# Nanobody design against DNA polymerase III subunit psi

The binder covers a helical surface of DNA polymerase III subunit psi from Haemophilus influenzae, where hydrophobic side chains lie among charged and polar ones. It is a 121-residue nanobody (VHH), numbered sequentially rather than by an antibody scheme. All structures and binding effects here are computed, not observed.

Target sequence: MNRRDLLLQEMGISQWELYRPEVLQGSVGISVAENIRLITVSDENISSSPLLADVLLSLNLKKENCLCLNYDQIQHMECKQPIRYWLLSENSDQIDRTLPFCKQAEQVYRSPSWQQFQSNHQAKRALWQQIQQP

Starting binder sequence: QVQLVESGGGLVQPGGSLRLSCAASGFDFSKFNMNWVRQPPGKGLEWVSDILKDNGETTYVDSVEGRFTIIRDNDKKMVYLQMTSLKTEDTAVYYCAKDSGFSFPARAIHEGQGTQVTVSS

Backbone model:
């Protein structure tokens, strides 16, 4: 358990952690089904987007191979199979802090937030280039 | 049917320059962003540059920024890539490509033959 937000709060404190009311149980895992090959991590809901389907096609994947998590959920994830991770955020520190939770990572892709990714063709090209790297 | 004919490649020494050309046909050229992609020996495709249909704005992969310039001529349906200060890592087959969705770079090798650029002493 890291109730780090309580400790950070000792200095000028915010309660953003309270929007996860059962964080106190700390050990609830998200069990990842065996057919999942890509996990996206975003605080925005991207699961219904045709653009996500396009990205999946570039990986030879279908929607049923993709699990969309937010940055809180990934911290409690468990899986046994190799997974490709796609982390979307404007905050590179949030991405870096999340890397230890990307279990069994085959590859990790990084992009700006989903909102920026949708409208920024250079971000799309940067993701495509990450996908093509061996 | 979309056809893209690349030309202008060749053998140059490091620090040299080349200008690549791409003649486009089979689609409404002015309605699409255009791109250059390249395939280094033994590696996958790499996106290099684009030029937007609406305002002509350009972007480049970091490794070529400041050295390469993409240009379009909508009247002639041509795309160019002016390359300067060439380095050995620029060695690749270069393809131009129509922007047709997230996966367009992989289709470039089926829409044109590419042009070989070799940078070597």

At the start, binder Leu45 and Pro105 rest against target Trp128. Binder Trp47 lies against target Arg125, which forms a salt bridge with binder Asp99, and binder Asp50 and Leu52 meet target His121. Each variant is built on and compared with the parent sequence, meaning the best design so far.

## The long CDR3 loop

The T59N/F104Y/A106Y variant is predicted to perform worse than the parent sequence. The original residues only graze target His121, Arg125 and Trp128, respectively. The variant cannot be placed reliably on the target, so contacts do not explain the decline.

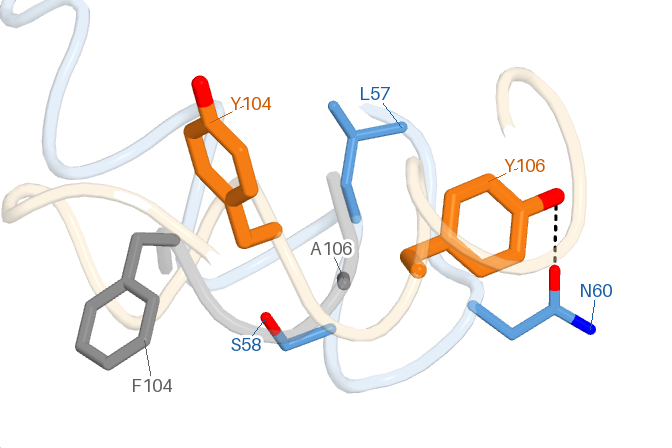
F104Y and A106Y near target Leu57, Ser58 and Asn60, with old side chains gray (overlaid on the new pose), new ones orange and target residues blue. Each close-up shows one of several predicted models, with close polar atoms joined by dashes; the text goes by what most predictions agree on, which may be fewer bonds.

F102S/S103G/P105L is modeled next, and it appears to enhance binding greatly. Where Phe102 made only glancing contact, Ser102 sits against target Leu51 and hydrogen-bonds to Asp54 and, through its backbone, Lys124. Gly103 and Leu105 add backbone hydrogen bonds to target Arg125 and Trp128, respectively. Smaller residues at 102 and 103 may let the loop settle closer, though the edits share the credit. This becomes the parent sequence.

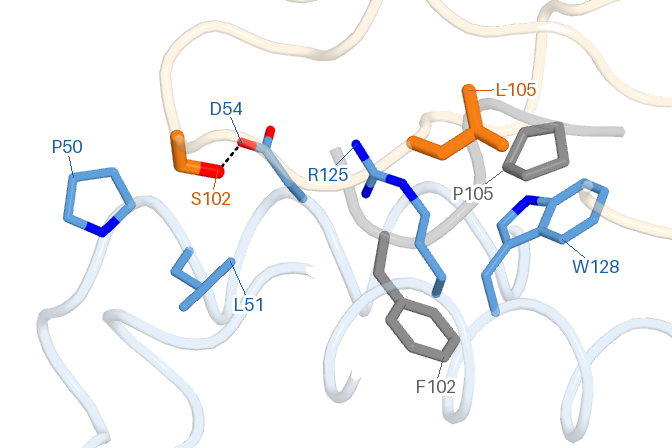
F102S and P105L, with the old binder overlaid on the new pose, near target Leu51, Asp54 and Trp128.

The takeaway for S102F/G103S/L105F is that predicted binding deteriorates sharply. The pose shifts, and Phe102 enters a hydrophobic pocket lined by target Val55, Phe117, Leu127, Trp128 and Ile131. The loop's backbone bonds to target Lys124, Arg125 and Trp128 disappear, as does the bond from binder Asn35 to Arg125. Burying this ring apparently does not repay those losses.

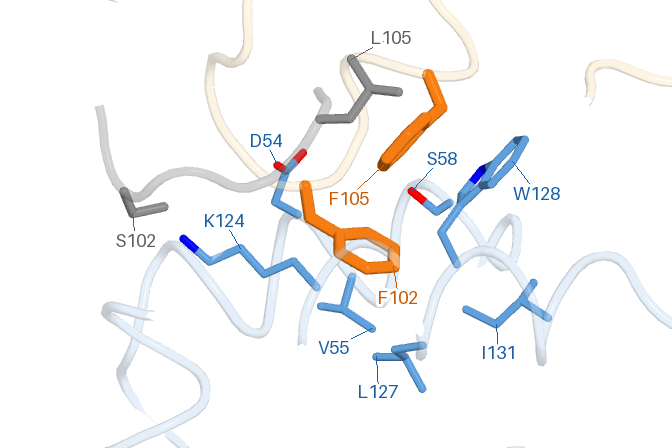
S102F and L105F, with the old binder overlaid on the new pose, near target Val55, Leu127 and Trp128.

S102F/L105F/I109L is expected to yield a much looser binder. In the parent sequence, Leu105 and Ile109 both lean on target Trp128, and Ser102 bonds to target Asp54. No dependable pose emerges to show what replaces these contacts.

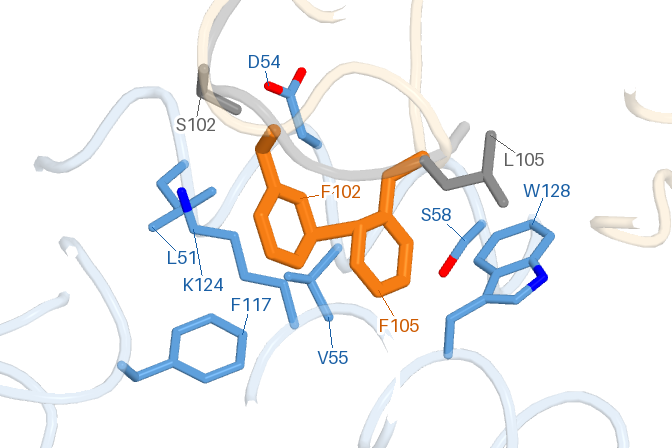
L105F and S102F near target Leu51, Asp54 and Trp128.

## Around target His121 and Arg125

With D50Q, the modeled binder holds the target far less firmly. Gln50 hydrogen-bonds to target Arg125 but cannot reproduce the salt bridge of Asp50. Binder Asn35 also loses Arg125, and binder Trp47 loses target Trp128 and Gln129. Despite new contacts elsewhere, the negative charge seems important for organizing this region.

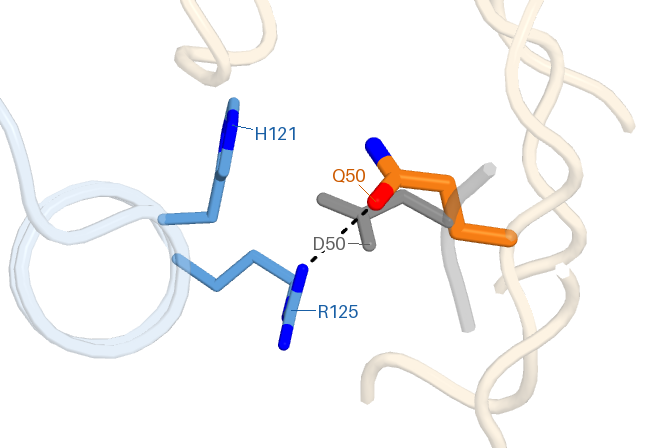
D50Q beside target His121 and Arg125.

The N33S/S102F/L105F variant performs far worse than the parent sequence in the prediction. Binder Asn33 only brushes target His121, whereas Ser102 and Leu105 both make hydrogen bonds. The new pose is uncertain, but the phenylalanine pair is a likely cause, since it recurs from two earlier large declines.

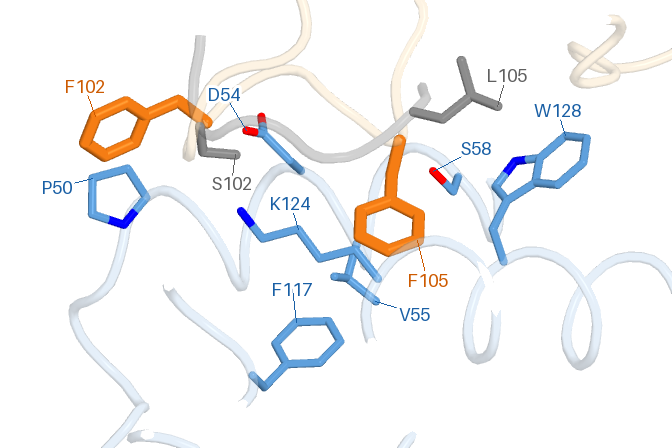
L105F and S102F near target Pro50, Asp54 and Trp128.

## The loop between target Asp54 and Trp128

S100W, as modeled, appears to leave binding essentially unaffected. Ser100 hydrogen-bonds to target Asp54, while Trp100 bonds to that residue's backbone and to target Ser58, and reaches Leu57. The position seems to have room for bulk without benefiting from it, and Ser100 stays.

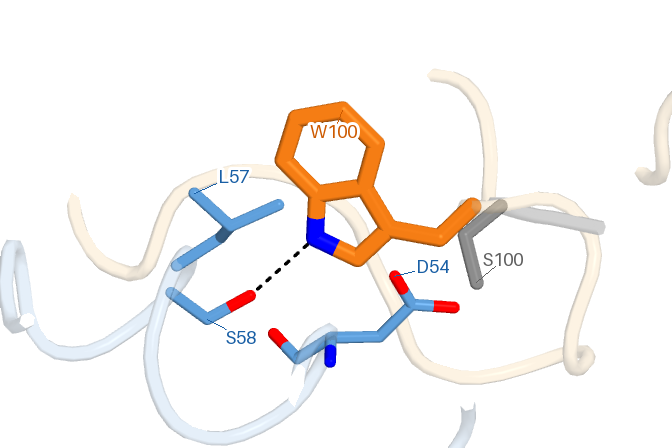
S100W beside target Asp54, Leu57 and Ser58.

For G103W/L105Y/R107L, the prediction is that binding deteriorates. Trp103 takes the hydrophobic pocket in a shifted pose, Tyr105 meets target Asp54 instead of Trp128, and Leu107 loses the faint contacts of Arg107. Binder Asn35 and Asp99 both lose their bonds to target Arg125, which may outweigh the new packing.

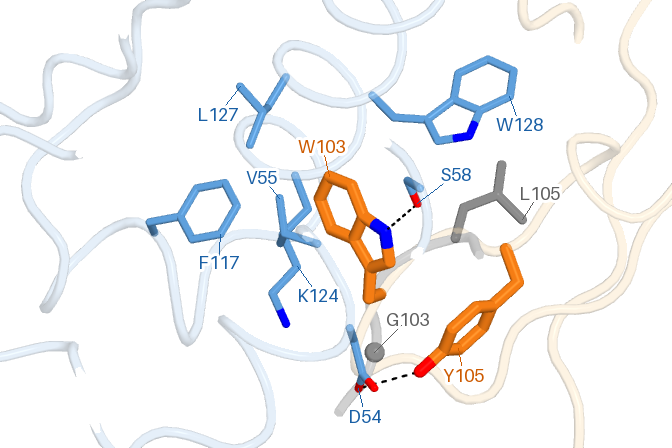
G103W and L105Y near target Asp54, Phe117 and Trp128.

N33D/S102F/L105P yields a much looser binder in the computation. Residue 33 still only skims target His121, and Pro105 keeps the contacts with target Trp128. Phe102 lies against target Pro50 and Leu51 but lacks the hydroxyl that can bond to Asp54. Binder Asn35, Asp99 and Gly103 all lose their bonds to target Arg125, suggesting a disturbance beyond the edited sites.

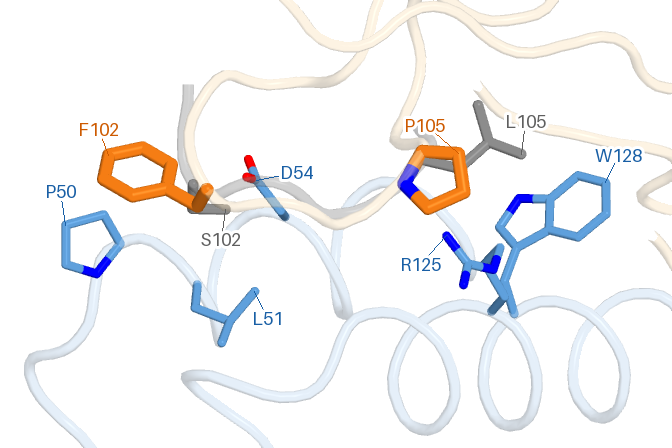
S102F and L105P near target Pro50, Leu51 and Trp128.

With L105P alone, the binder is predicted to hold the target less firmly. Proline still touches target Trp128, but here the backbone hydrogen bond is gone, along with the bonds from binder Asn35 and Asp99 to target Arg125. This isolates a benefit of Leu105, perhaps because proline's ring restricts how the loop can lie.

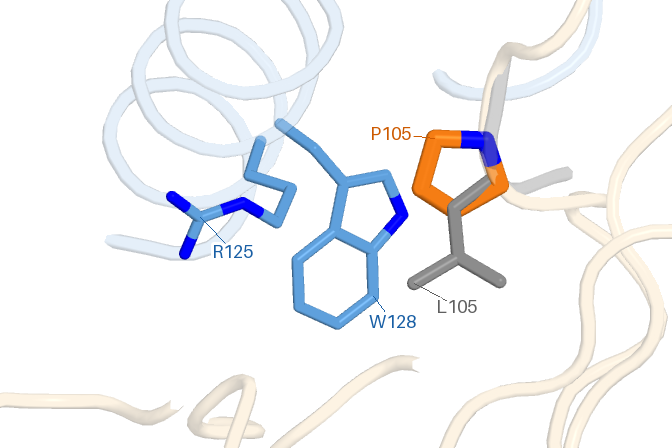
L105P beside target Arg125 and Trp128.

## The binder face opposite target His121 and Arg125

The N35D variant is computed to perform far worse than the parent sequence. Asn35 hydrogen-bonds to target Arg125, and the variant has no trustworthy pose for comparison. An acid might seem a natural partner for arginine, but binder Asp50 and Asp99 already pair with it, so another could crowd like charges together.

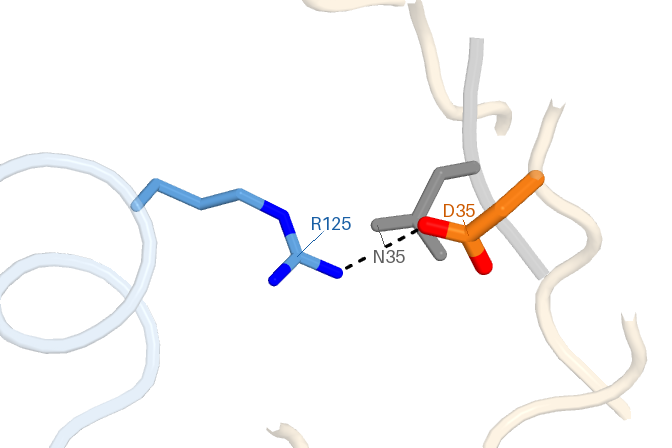
N35D beside target Arg125.

Modeling L52R/S102F/L105P suggests that it impairs binding severely. Arg52 trades leucine's packing against target His121 for a hydrogen bond. Position 102 loses its bond to target Asp54, position 105 loses its bond to target Trp128, and the network around target Arg125 thins again. Both variants combining S102F with L105P fall further than L105P alone, which points to Ser102 without isolating it.

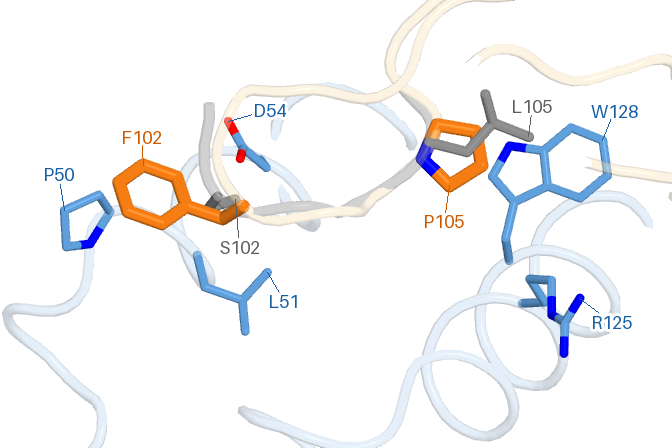
S102F and L105P near target Leu51, Asp54 and Arg125.

## The hydrophobic pocket and the interface margins

The takeaway for L52H/F104L/R107H is a steep fall in predicted binding. In the parent sequence, Phe104 occupies the pocket, Leu52 rests on target His121 and Arg107 makes only light contact. Leucine may fill the pocket less well than an aromatic ring, but with no reliable pose the cause stays open.

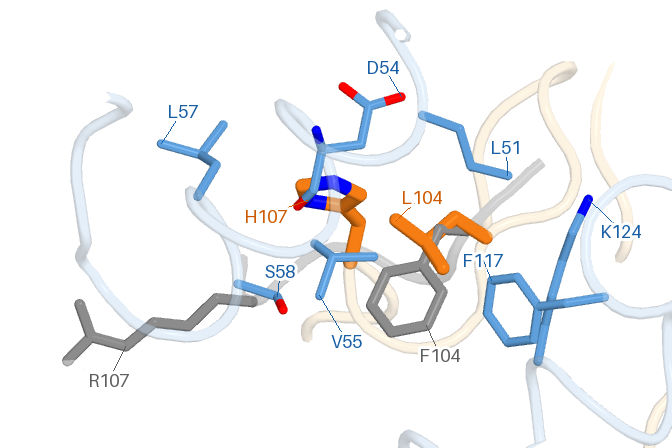
F104L and R107H near target Val55, Leu57 and Phe117.

N33D/G101E/A108S is predicted to yield a tighter binder. Residue 33 now grazes target Arg125 rather than His121, and residues 101 and 108 have no lasting target contact before or after. Binder Ala106 gains packing against target Leu57. Added negative charge may suit the target's Lys124 and Arg125, but direct contacts explain little here. All three edits enter the parent sequence.

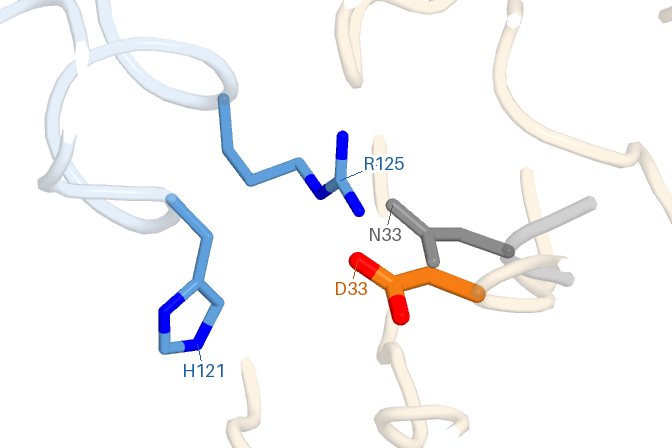
N33D near target His121 and Arg125.

With L52R, the binder is expected to hold the target about as firmly. Arg52 keeps leucine's packing against target His121 and adds a hydrogen bond, while other contacts come and go. The new bond may merely offset the cost of drawing a charged group away from water. Leu52 stays.

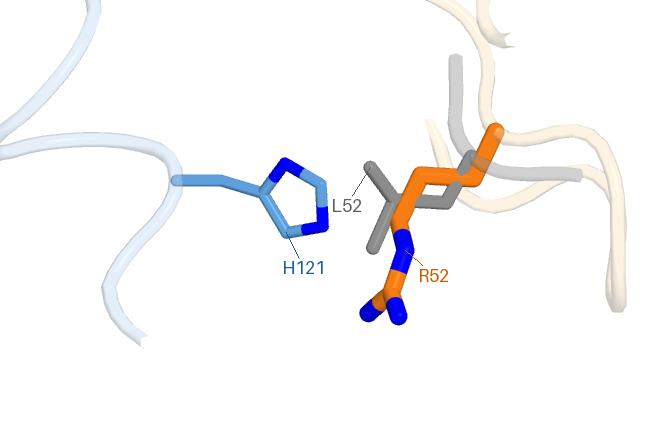
L52R beside target His121.

The F104W variant performs slightly better than the parent sequence in the model. Trp104 keeps the phenylalanine's contacts with target Leu51, Asp54, Val55, Phe117, Lys124, Leu127, Trp128 and Ile131, and adds packing and a hydrogen bond to Ser58. Its larger ring, with an NH donor, plausibly suits a hydrophobic pocket with a polar rim. Binder Ala106 loses target Leu57, but the edit is carried forward.

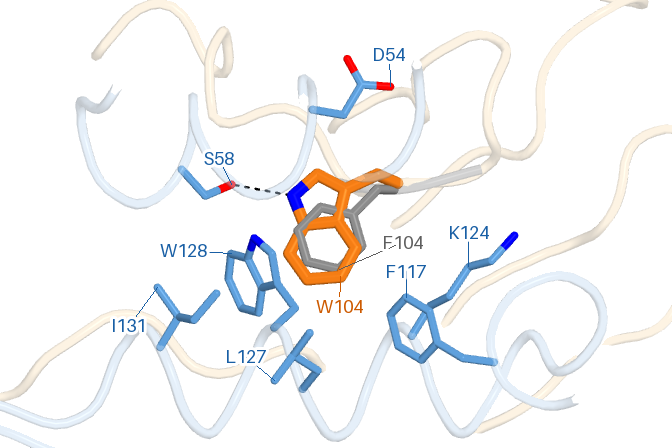
F104W among target Ser58, Phe117, Leu127 and Trp128.

L52R is modeled again, now alongside Trp104, and appears to leave binding about the same. Arg52 once more adds a hydrogen bond to target His121, while binder Thr59 loses contact with target Gln122. Either side chain seems able to supply the packing at position 52, and leucine is retained.

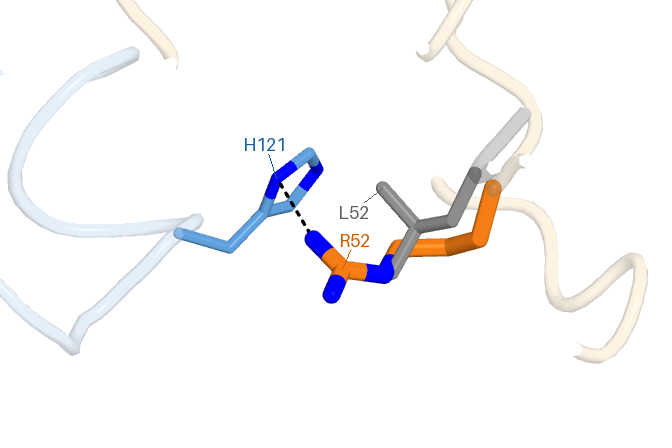
L52R next to target His121.

## Loop residues flanking the pocket

For S100W/S102K/L105V, computed binding deteriorates sharply. Neither Trp100 nor Lys102 keeps the serine's hydrogen bond to target Asp54, and the lysine forms no salt bridge in its place. Val105 touches target Arg125 and Trp128 without leucine's backbone bond. Since S100W alone is neutral in an earlier parent sequence, the other edits or the combination are likelier causes.

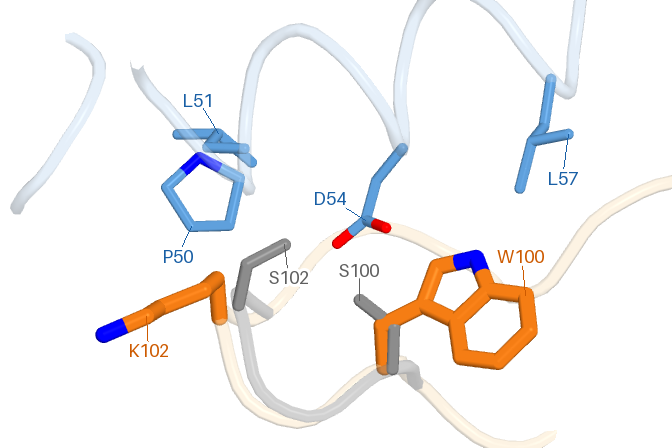
S102K and S100W near target Leu51, Asp54 and Leu57.

D33S/W104F/L105F is expected to yield a looser binder. Residue 33 remains at the fringe of target Arg125, Phe104 gives up target Ser58 and Ile131, and Phe105 meets target Trp128 without the backbone bond. Undoing the small gain from Trp104 probably accounts for only part of the decline.

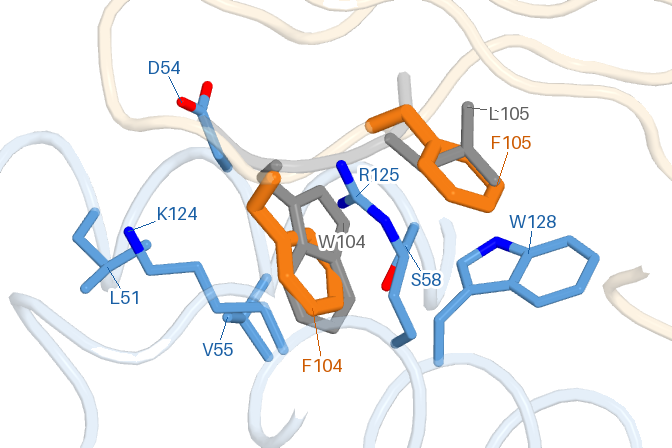
W104F and L105F near target Ser58, Arg125 and Trp128.

## The whole interface

The best design overall is the F104W variant, which carries N33D/G101E/F102S/S103G/F104W/P105L/A108S relative to the start. It is predicted to bind far better than the starting design, with a confidently modeled interface.

Final binder sequence: QVQLVESGGGLVQPGGSLRLSCAASGFDFSKFDMNWVRQPPGKGLEWVSDILKDNGETTYVDSVEGRFTIIRDNDKKMVYLQMTSLKTEDTAVYYCAKDSESGWLARSIHEGQGTQVTVSS

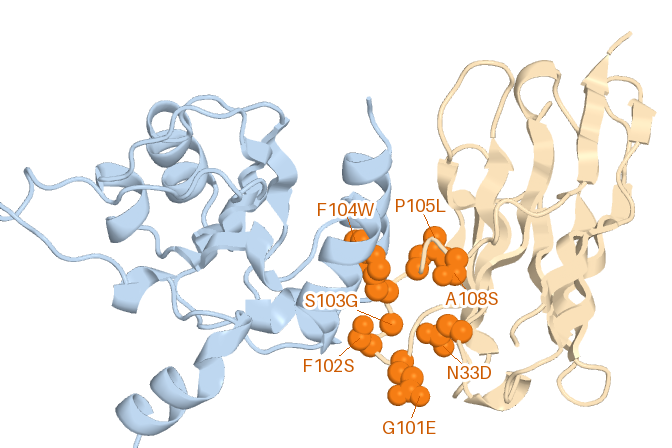
The final complex, with the target pale blue, the binder pale orange and side chains that differ from the start as orange spheres.

The predictions favor a large aromatic residue at binder position 104 to fill the hydrophobic pocket, with tryptophan slightly ahead of phenylalanine. Around it, they favor a small polar Ser102 for target Asp54, a flexible Gly103, and Leu105 against target Trp128, although only the leucine is tested on its own. Binder Val37, Leu45 and Trp47 supply further hydrophobic packing around that target tryptophan.

At target Arg125, the favored partners are acidic Asp50 and Asp99 with a neutral Asn35. The peripheral edits N33D/G101E/A108S help as a group, while binder positions 52 and 100 accept arginine and tryptophan, respectively, without gain.

The predictions disfavor neutralizing binder Asp50, placing an acid at 35 or proline at 105, and combinations that put bulky residues at 102 or 103 or aromatic ones at 105. In these models, extra packing does not pay when the bonds around target Arg125 are lost.